# Mutations at the interface of a nanobody and a DUF503 protein

The binder, a nanobody (VHH), covers several β-strands and an adjacent helix of the target, a DUF503 domain-containing protein from a Poribacteria bacterium. None of the designs has been made or assayed, so all structures and effects on binding are computed.

Target sequence: MVVGICTLYLVLPSGSSLKEKRQVVNSIRDRIKSRYNVSIAEVDNHNSIRQITIGIACVSNSLGHARKIMSNIIEFVGQNYIYETFDYEVEII

Starting binder: QVQLQESGGGLVQPGGSLRLSCAASGSGFNPNQMGWYRQPPGKQREWVATITSLVGPKYADSVKGRFAISRDNAKNTVYLQMNDLKPEDTAVYYCNAVKGNDQSWGQGTQVTVSS

In silico complex, binder last:
């Protein structure tokens, strides 16, 4: 049994509002939960207007499967949202 | 600390080409996203292109089809191939690297497109 952990870091473009940020966070969370069997939440920067930090976790029977799930999520978010910057960290334990 | 060093700027005629390079240095630093911004004379800095591991390249509409960003991961170096250059591409070009929510910036390299 392995646990996959992914942290996503997004910075939204200048001029964004806190309301717009929350809409983006809710959209990411809802769309990821509907596509993947993962736990997902905003884990830092809740009061920041532009900074988004999202934590994602999955349980899997293989390191390769856990990496694939996290890579798919990273690609999905990176390709389907507008941001100024985007980064991620992945750990399999 | 990460240090970024741009090179490859210069003076070029309209329709010409330049290739910018940006080397990232610093112990243990391997950013997932690197990119290029530019500041035209008298204007705010604007995004040009980024390249992100697992996501690939993204471009501003004004440079799509003319500019190509690429990366050599072994050298931690990002490149911007600029083709069909126009006077409006005249700017100081800045390299950028992202870690978490933080950004690191180079000193800039001047690109001047003039006949």
């Amino acid at each position: 049994m392995v646990v996959g952990i992914c942290t996503l870091y997004l910075v939204l473009p200048s001029g964004s509002s806190l309301k717009e940020k929350r809409q983006v966070v809710n959209s990411i969370r809802d769309r990821i939960k509907s596509r993947y069997n993962v736990s997902i939440a905003e884990v830092d920067n809740h009061n920041s207007i532009r900074q988004i930090t999202i934590g994602i976790a999955c349980v899997s029977n293989s390191l390769g499967h856990a990496r694939k799930i996290m890579s798919n999520i990273i690609e999905f978010v990176g390709q389907n949202y507008i941001y100024e910057t985007f980064d991620y960290e992945v750990e399999i334990i | 600390q990460v240090q970024l060093q741009e090179s490859g700027g210069g003076l070029v005629q309209p329709g010409g080409s330049l290739r910018l390079s940006c080397a990232a240095s610093g112990s243990g630093f391997n950013p997932n996203q690197m990119g290029w911004y530019r500041q035209p004379p008298g204007k705010q800095r604007e995004w040009v292109a980024t390249i992100t591991s697992l996501v690939g390249p993204k471009y501003a509409d004004s440079v799509k089809g003319r500019f190509a960003i690429s990366r050599d991961n072994a050298k931690n170096t990002v490149y911007l191939q600029m083709n069909d250059l126009k006077p409006e591409d005249t700017a100081v070009y800045y390299c950028n690297a992202v870690k978490g929510n933080d950004q690191s910036w180079g000193q800039g390299t001047q690109v001047t497109v003039s006949s």

Numbering is sequential along each chain, not by an antibody scheme. The target strand running from E84 to E89 meets all three of the binder's CDR loops. CDR2 also reaches the helix carrying target S71 to Q79, while CDR3 extends over target Y9 and V11. Each design is compared with the working design, the best one so far.

## 1. G100R

The model says G100R, in CDR3, strengthens the interface. Glycine offers only a backbone hydrogen bond to target D87. Arginine keeps that bond, lies against target Y9 and E89, hydrogen-bonds to Y9 and forms a salt bridge with E89. Its long, positively charged side chain appears well matched to an aromatic ring beside an acid. This becomes the working design.

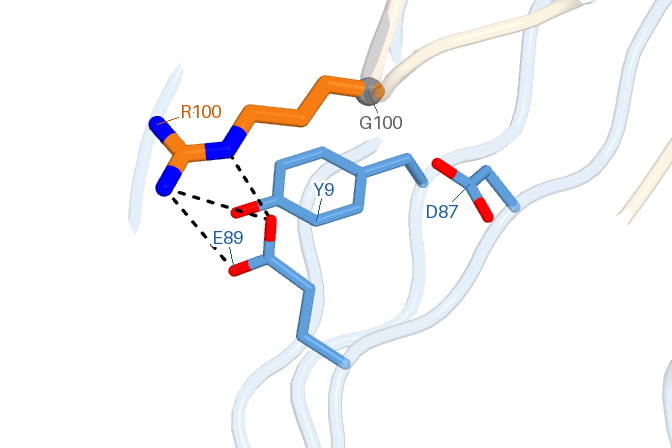
G100R near target Y9, D87 and E89, with the old side chain in gray, the new one in orange and target residues in blue. The close-ups each come from a single predicted structure, whose polar contacts are dashed; the description keeps to bonds found in a majority of the models.

## 2. K99P/R100D/Q103K

With K99P/R100D/Q103K, all in CDR3, the binder is expected to bind far less avidly. The model cannot place it reliably. In the working design, binder R100 pairs with target E89, and binder Q103 hydrogen-bonds to target E84. Aspartate could repel E89 and proline could constrain the loop, but their effects cannot be separated from that of Q103K.

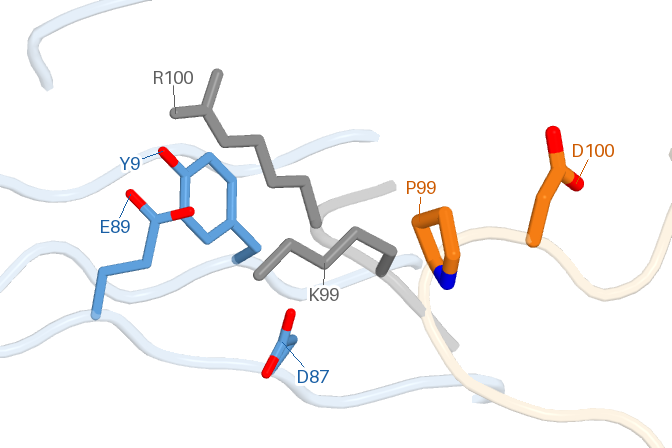
R100D and K99P near target Y9, D87 and E89, with the variant laid onto the earlier design's pose.

## 3. N32E/V55L/V98L

N32E/V55L/V98L, one mutation in each CDR, yields a much looser predicted binder. No dependable complex emerges. The original N32 hydrogen-bonds to target D87 and Y88, V55 sits against target G78, Q79 and F86, and V98 touches target T85. An added negative charge near D87 or crowding by either leucine could be responsible.

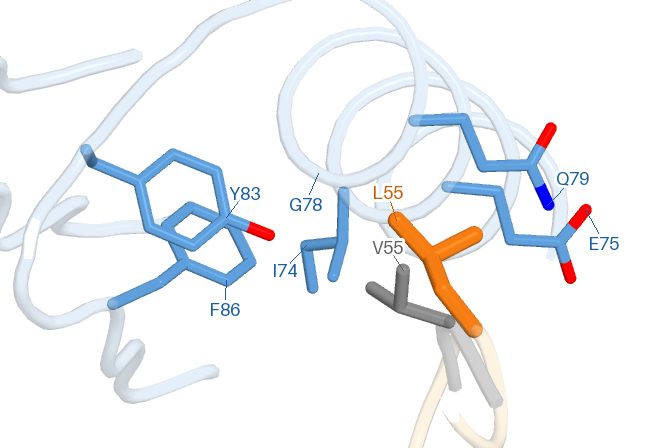
V55L among target I74, G78, Q79 and F86, with the variant laid onto the earlier design's pose.

## 4. V55N

V55N in CDR2 strongly disfavors binding in the model. Asparagine still touches target G78 and hydrogen-bonds to the backbone of target E75, but it gives up valine's packing against Q79 and F86. Elsewhere, some hydrogen bonds appear, including one from binder Y37 to target E84, while other contacts disappear, including that of binder L54 with target S71. The polar gains apparently do not repay the lost packing.

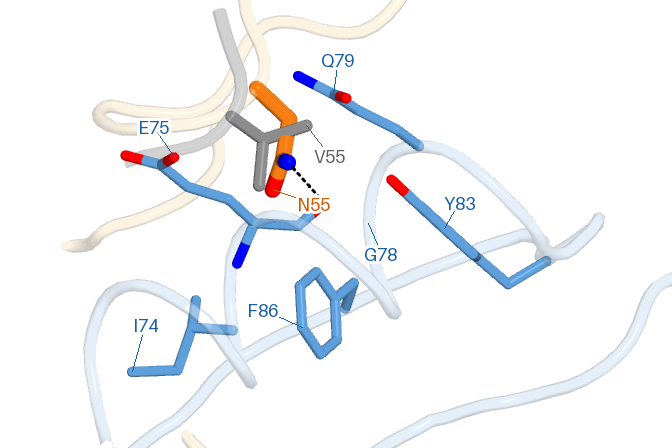
V55N beside target E75, G78, Q79 and F86.

## 5. V98R

According to the model, V98R in CDR3 greatly weakens the interface. Valine rests against target T85, whereas the arginine variant has no reliable placement. A long, charged side chain may not fit here, even with acidic target residues nearby.

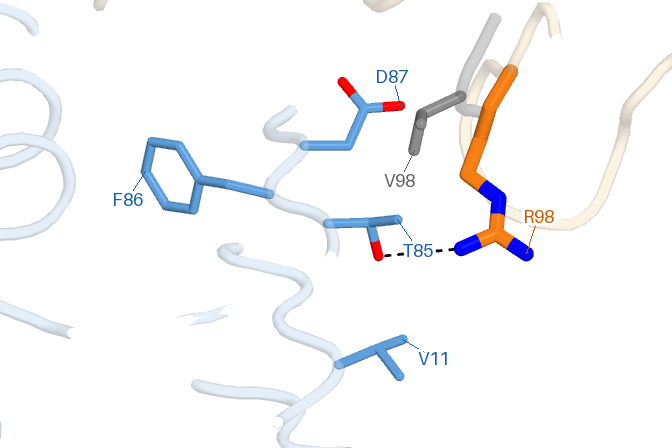
V98R near target T85, F86 and D87, with the variant laid onto the earlier design's pose.

## 6. N32H

With N32H in CDR1, the binder is predicted to bind about as before. Histidine keeps asparagine's hydrogen bonds to target D87 and the Y88 backbone, and still lies against Y88. The bond to the Y88 side chain is lost, while the backbone of binder V55 gains one to target Q79. Histidine can both donate and accept hydrogen bonds, which may let it stand in for the amide. The working design retains N32.

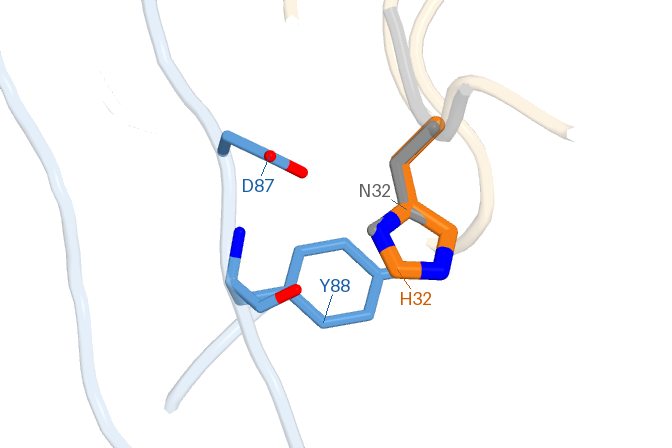
N32H beside target D87 and Y88.

## 7. V55M

V55M yields a far looser binder in the model. Methionine touches target G78, Q79 and F86, as valine does, and also reaches E75. However, binder Q33 loses its packing against target F86, and binder K58 loses its hydrogen bond to the backbone of target Y81. The longer chain may displace its neighbors, although these changes hardly explain so large an effect.

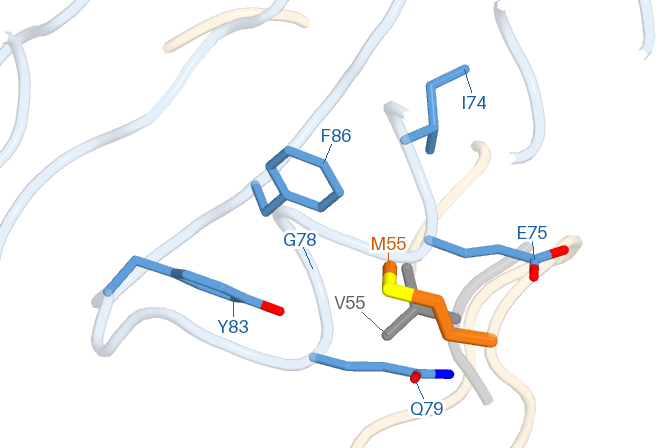
V55M beside target E75, G78, Q79 and F86.

## 8. R100M

R100M is predicted to disfavor binding strongly. The variant cannot be positioned on the target with confidence. Methionine is long and flexible like arginine but cannot reproduce its salt bridge to target E89 or its hydrogen bond to target Y9, so length alone seems insufficient.

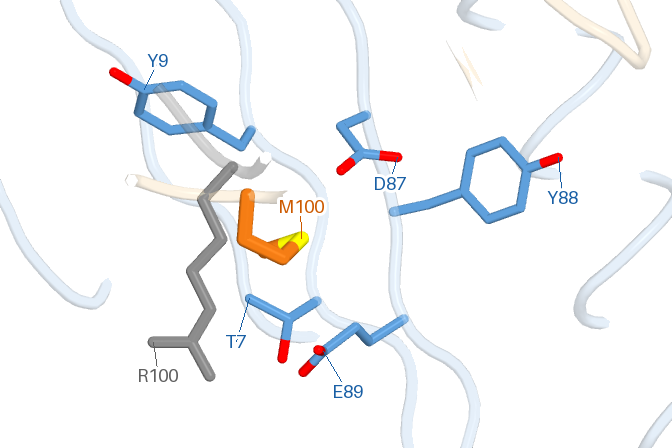
R100M near target Y9, D87 and E89, with the variant laid onto the earlier design's pose.

## 9. N32F/V55T/V98Y

The model indicates that N32F/V55T/V98Y weakens the interface. Binder F32 lies against target F86 and Y88 but lacks asparagine's hydrogen bonds. Binder T55 trades contact with F86 for a hydrogen bond to target Y83, and binder Y98 remains on target T85. Binder L54 leaves target S71 and I74, while framework residues Y37 and W47 reach target E84 and P13, respectively. The binder appears to shift, and no single mutation can be blamed.

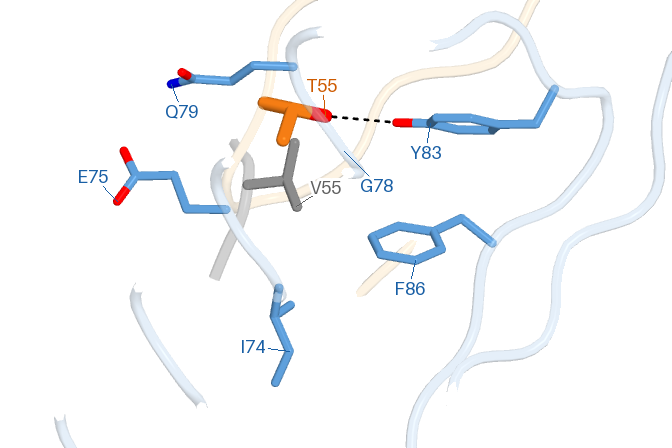
V55T beside target G78, Q79, Y83 and F86.

## 10. R100N

With R100N, the binder is expected to bind much less avidly. Asparagine keeps the backbone hydrogen bond to target D87 and still touches target Y9, but loses the hydrogen bond to Y9 and all contact with target E89. A short, neutral amide probably cannot replace arginine's reach and charge.

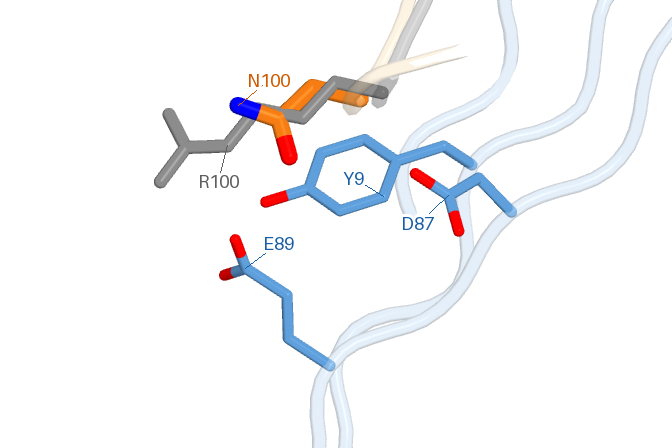
R100N near target Y9, D87 and E89.

## 11. N101L

N101L, in CDR3, yields a tighter predicted binder. Leucine contacts target Y9, V11 and Q51, just as asparagine does, and the backbone of binder V55 gains a hydrogen bond to target Q79. The aromatic and aliphatic surface of Y9 and V11 plausibly suits a nonpolar side chain better than an amide. N101L joins G100R in the working design.

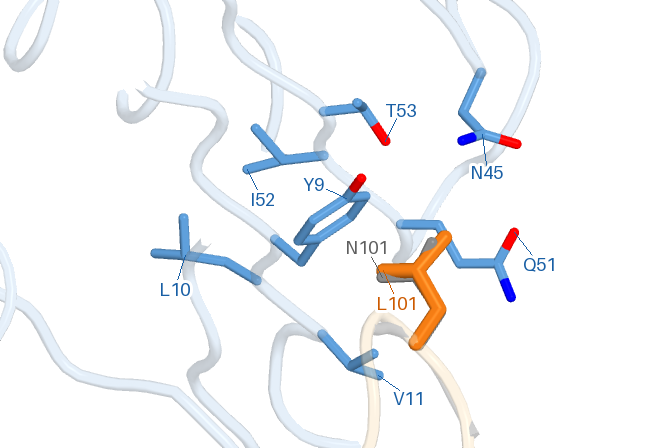
N101L beside target Y9, V11 and Q51.

## 12. Q33N/T52V/S53N

Q33N/T52V/S53N, spanning CDR1 and CDR2, favors binding in the model. Binder N33 keeps the hydrogen bond to the backbone of target F86 but loses glutamine's packing against that residue. Binder V52 touches F86 as threonine does, and binder N53 preserves the backbone hydrogen bond to target Y88. Replacing a hydroxyl with a methyl beside F86 could help, but the contacts show no clear cause and no mutation is tested alone. All three are carried forward.

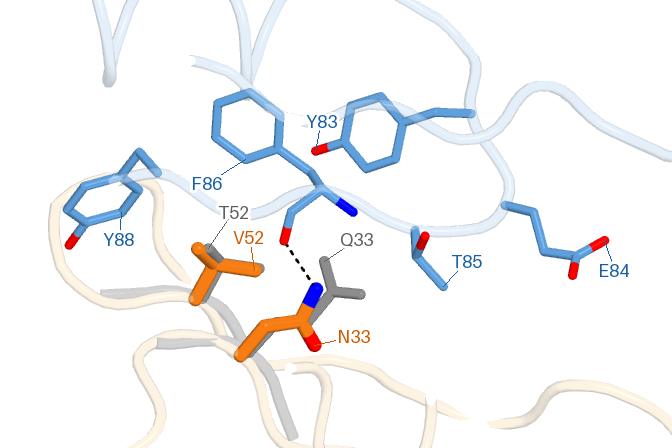
Q33N and T52V near target T85, F86 and Y88.

## 13. R100E

The model says R100E severely weakens the interface. It finds no trustworthy arrangement of the two proteins. Glutamate cannot form arginine's salt bridge and would bring a negative charge toward target D87 and E89, so repulsion probably compounds the loss.

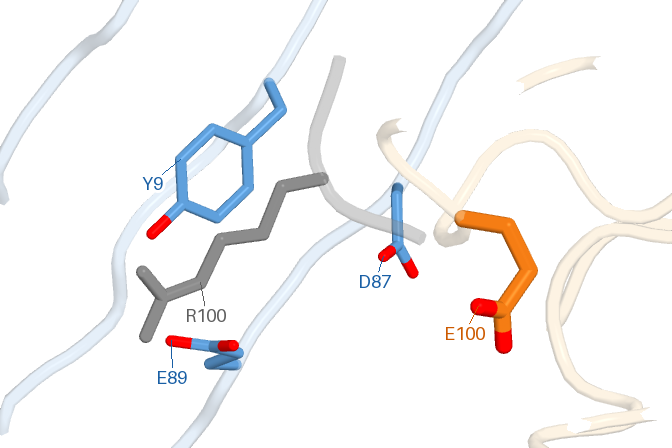
R100E near target Y9, D87 and E89, with the variant laid onto the earlier design's pose.

## 14. N32E

With N32E, the binder is predicted to bind less avidly. Glutamate still touches target Y88 and hydrogen-bonds to its side chain, but the bonds to target D87 and the Y88 backbone disappear. These are the bonds histidine preserves, which suggests that the position needs a hydrogen-bond donor.

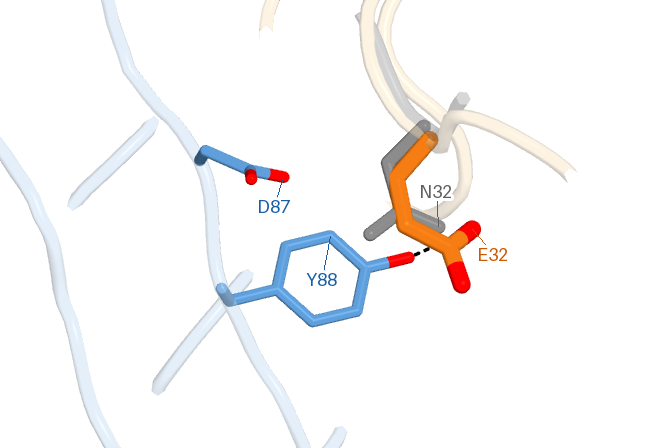
N32E beside target D87 and Y88.

## 15. V55I/R100Y/L101Y

V55I/R100Y/L101Y yields a looser binder in the model. Binder I55 keeps contact with target I74, G78 and F86 but loses Q79. Binder Y100 stays against target Y9 and E89, with a hydrogen bond to E89 in place of the salt bridge and none to Y9. Binder Y101 keeps leucine's contacts and adds hydrogen bonds to target N45 and T53. The losses at positions 55 and 100 may outweigh these gains, though the effects are not separable.

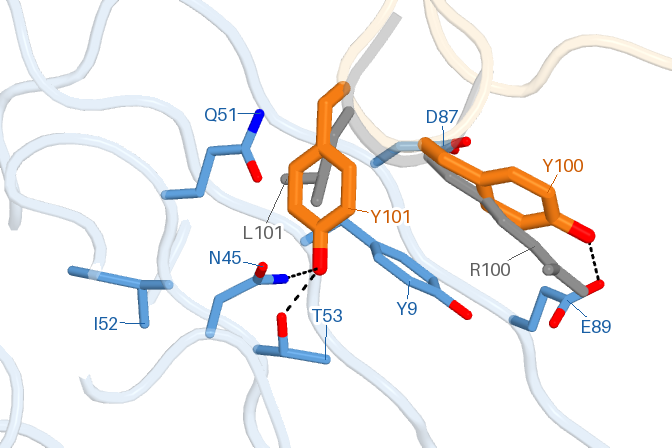
L101Y and R100Y near target Y9, N45, T53 and E89.

## 16. N32F

N32F strongly disfavors predicted binding. Phenylalanine makes no persistent contact with the target, so asparagine's hydrogen bonds to target D87 and Y88 are lost. Binder N30 and N33 bond to D87 instead, and binder V55 loses contact with target I74. The result again points to a need for a donor at position 32.

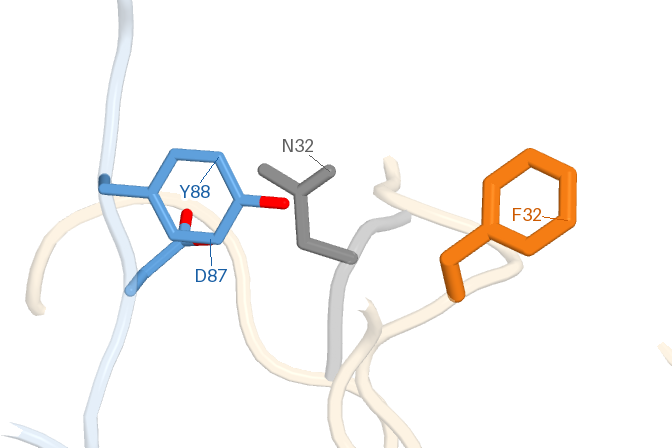
N32F near target D87 and Y88.

## The best design and what the target favors

Design 12 is the best overall, carrying Q33N/T52V/S53N/G100R/N101L. It is predicted to bind far better than the starting nanobody, and its interface is modelled with confidence.

Final binder: QVQLQESGGGLVQPGGSLRLSCAASGSGFNPNNMGWYRQPPGKQREWVATIVNLVGPKYADSVKGRFAISRDNAKNTVYLQMNDLKPEDTAVYYCNAVKRLDQSWGQGTQVTVSS

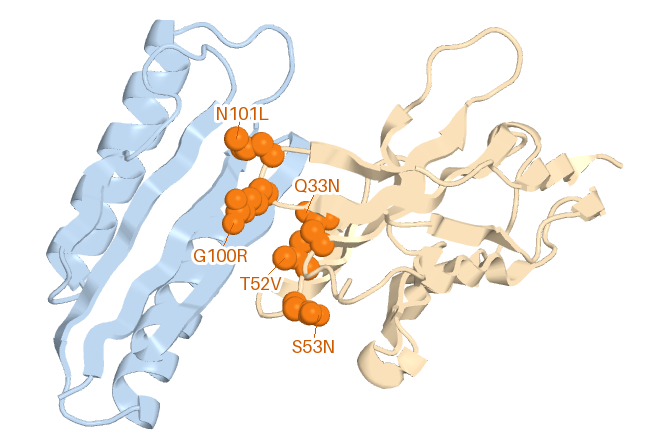
The final complex, with the target in pale blue, the binder in pale orange and side chains that differ from the start as orange spheres.

The predictions favor a binder that hydrogen-bonds along the target's E84–E89 strand and places nonpolar side chains on either side. At binder position 100, they favor arginine, which engages target Y9 and E89 together. At position 32, they favor a neutral donor, asparagine or histidine, facing target D87 and Y88. Binder N33, N53 and Q103 supply further bonds to this strand, and K58 bonds to target G78 and Y83.

For packing, the predictions favor leucine at binder position 101, over target Y9 and V11, and a compact valine at 55, between the target helix and F86. Binder V52, L54 and V98 complete this surface, although the benefit of V52 is not isolated.

The predictions argue against acidic residues at binder positions 32 and 100, phenylalanine at 32, uncharged replacements for R100, polar or longer side chains at 55, and arginine at 98.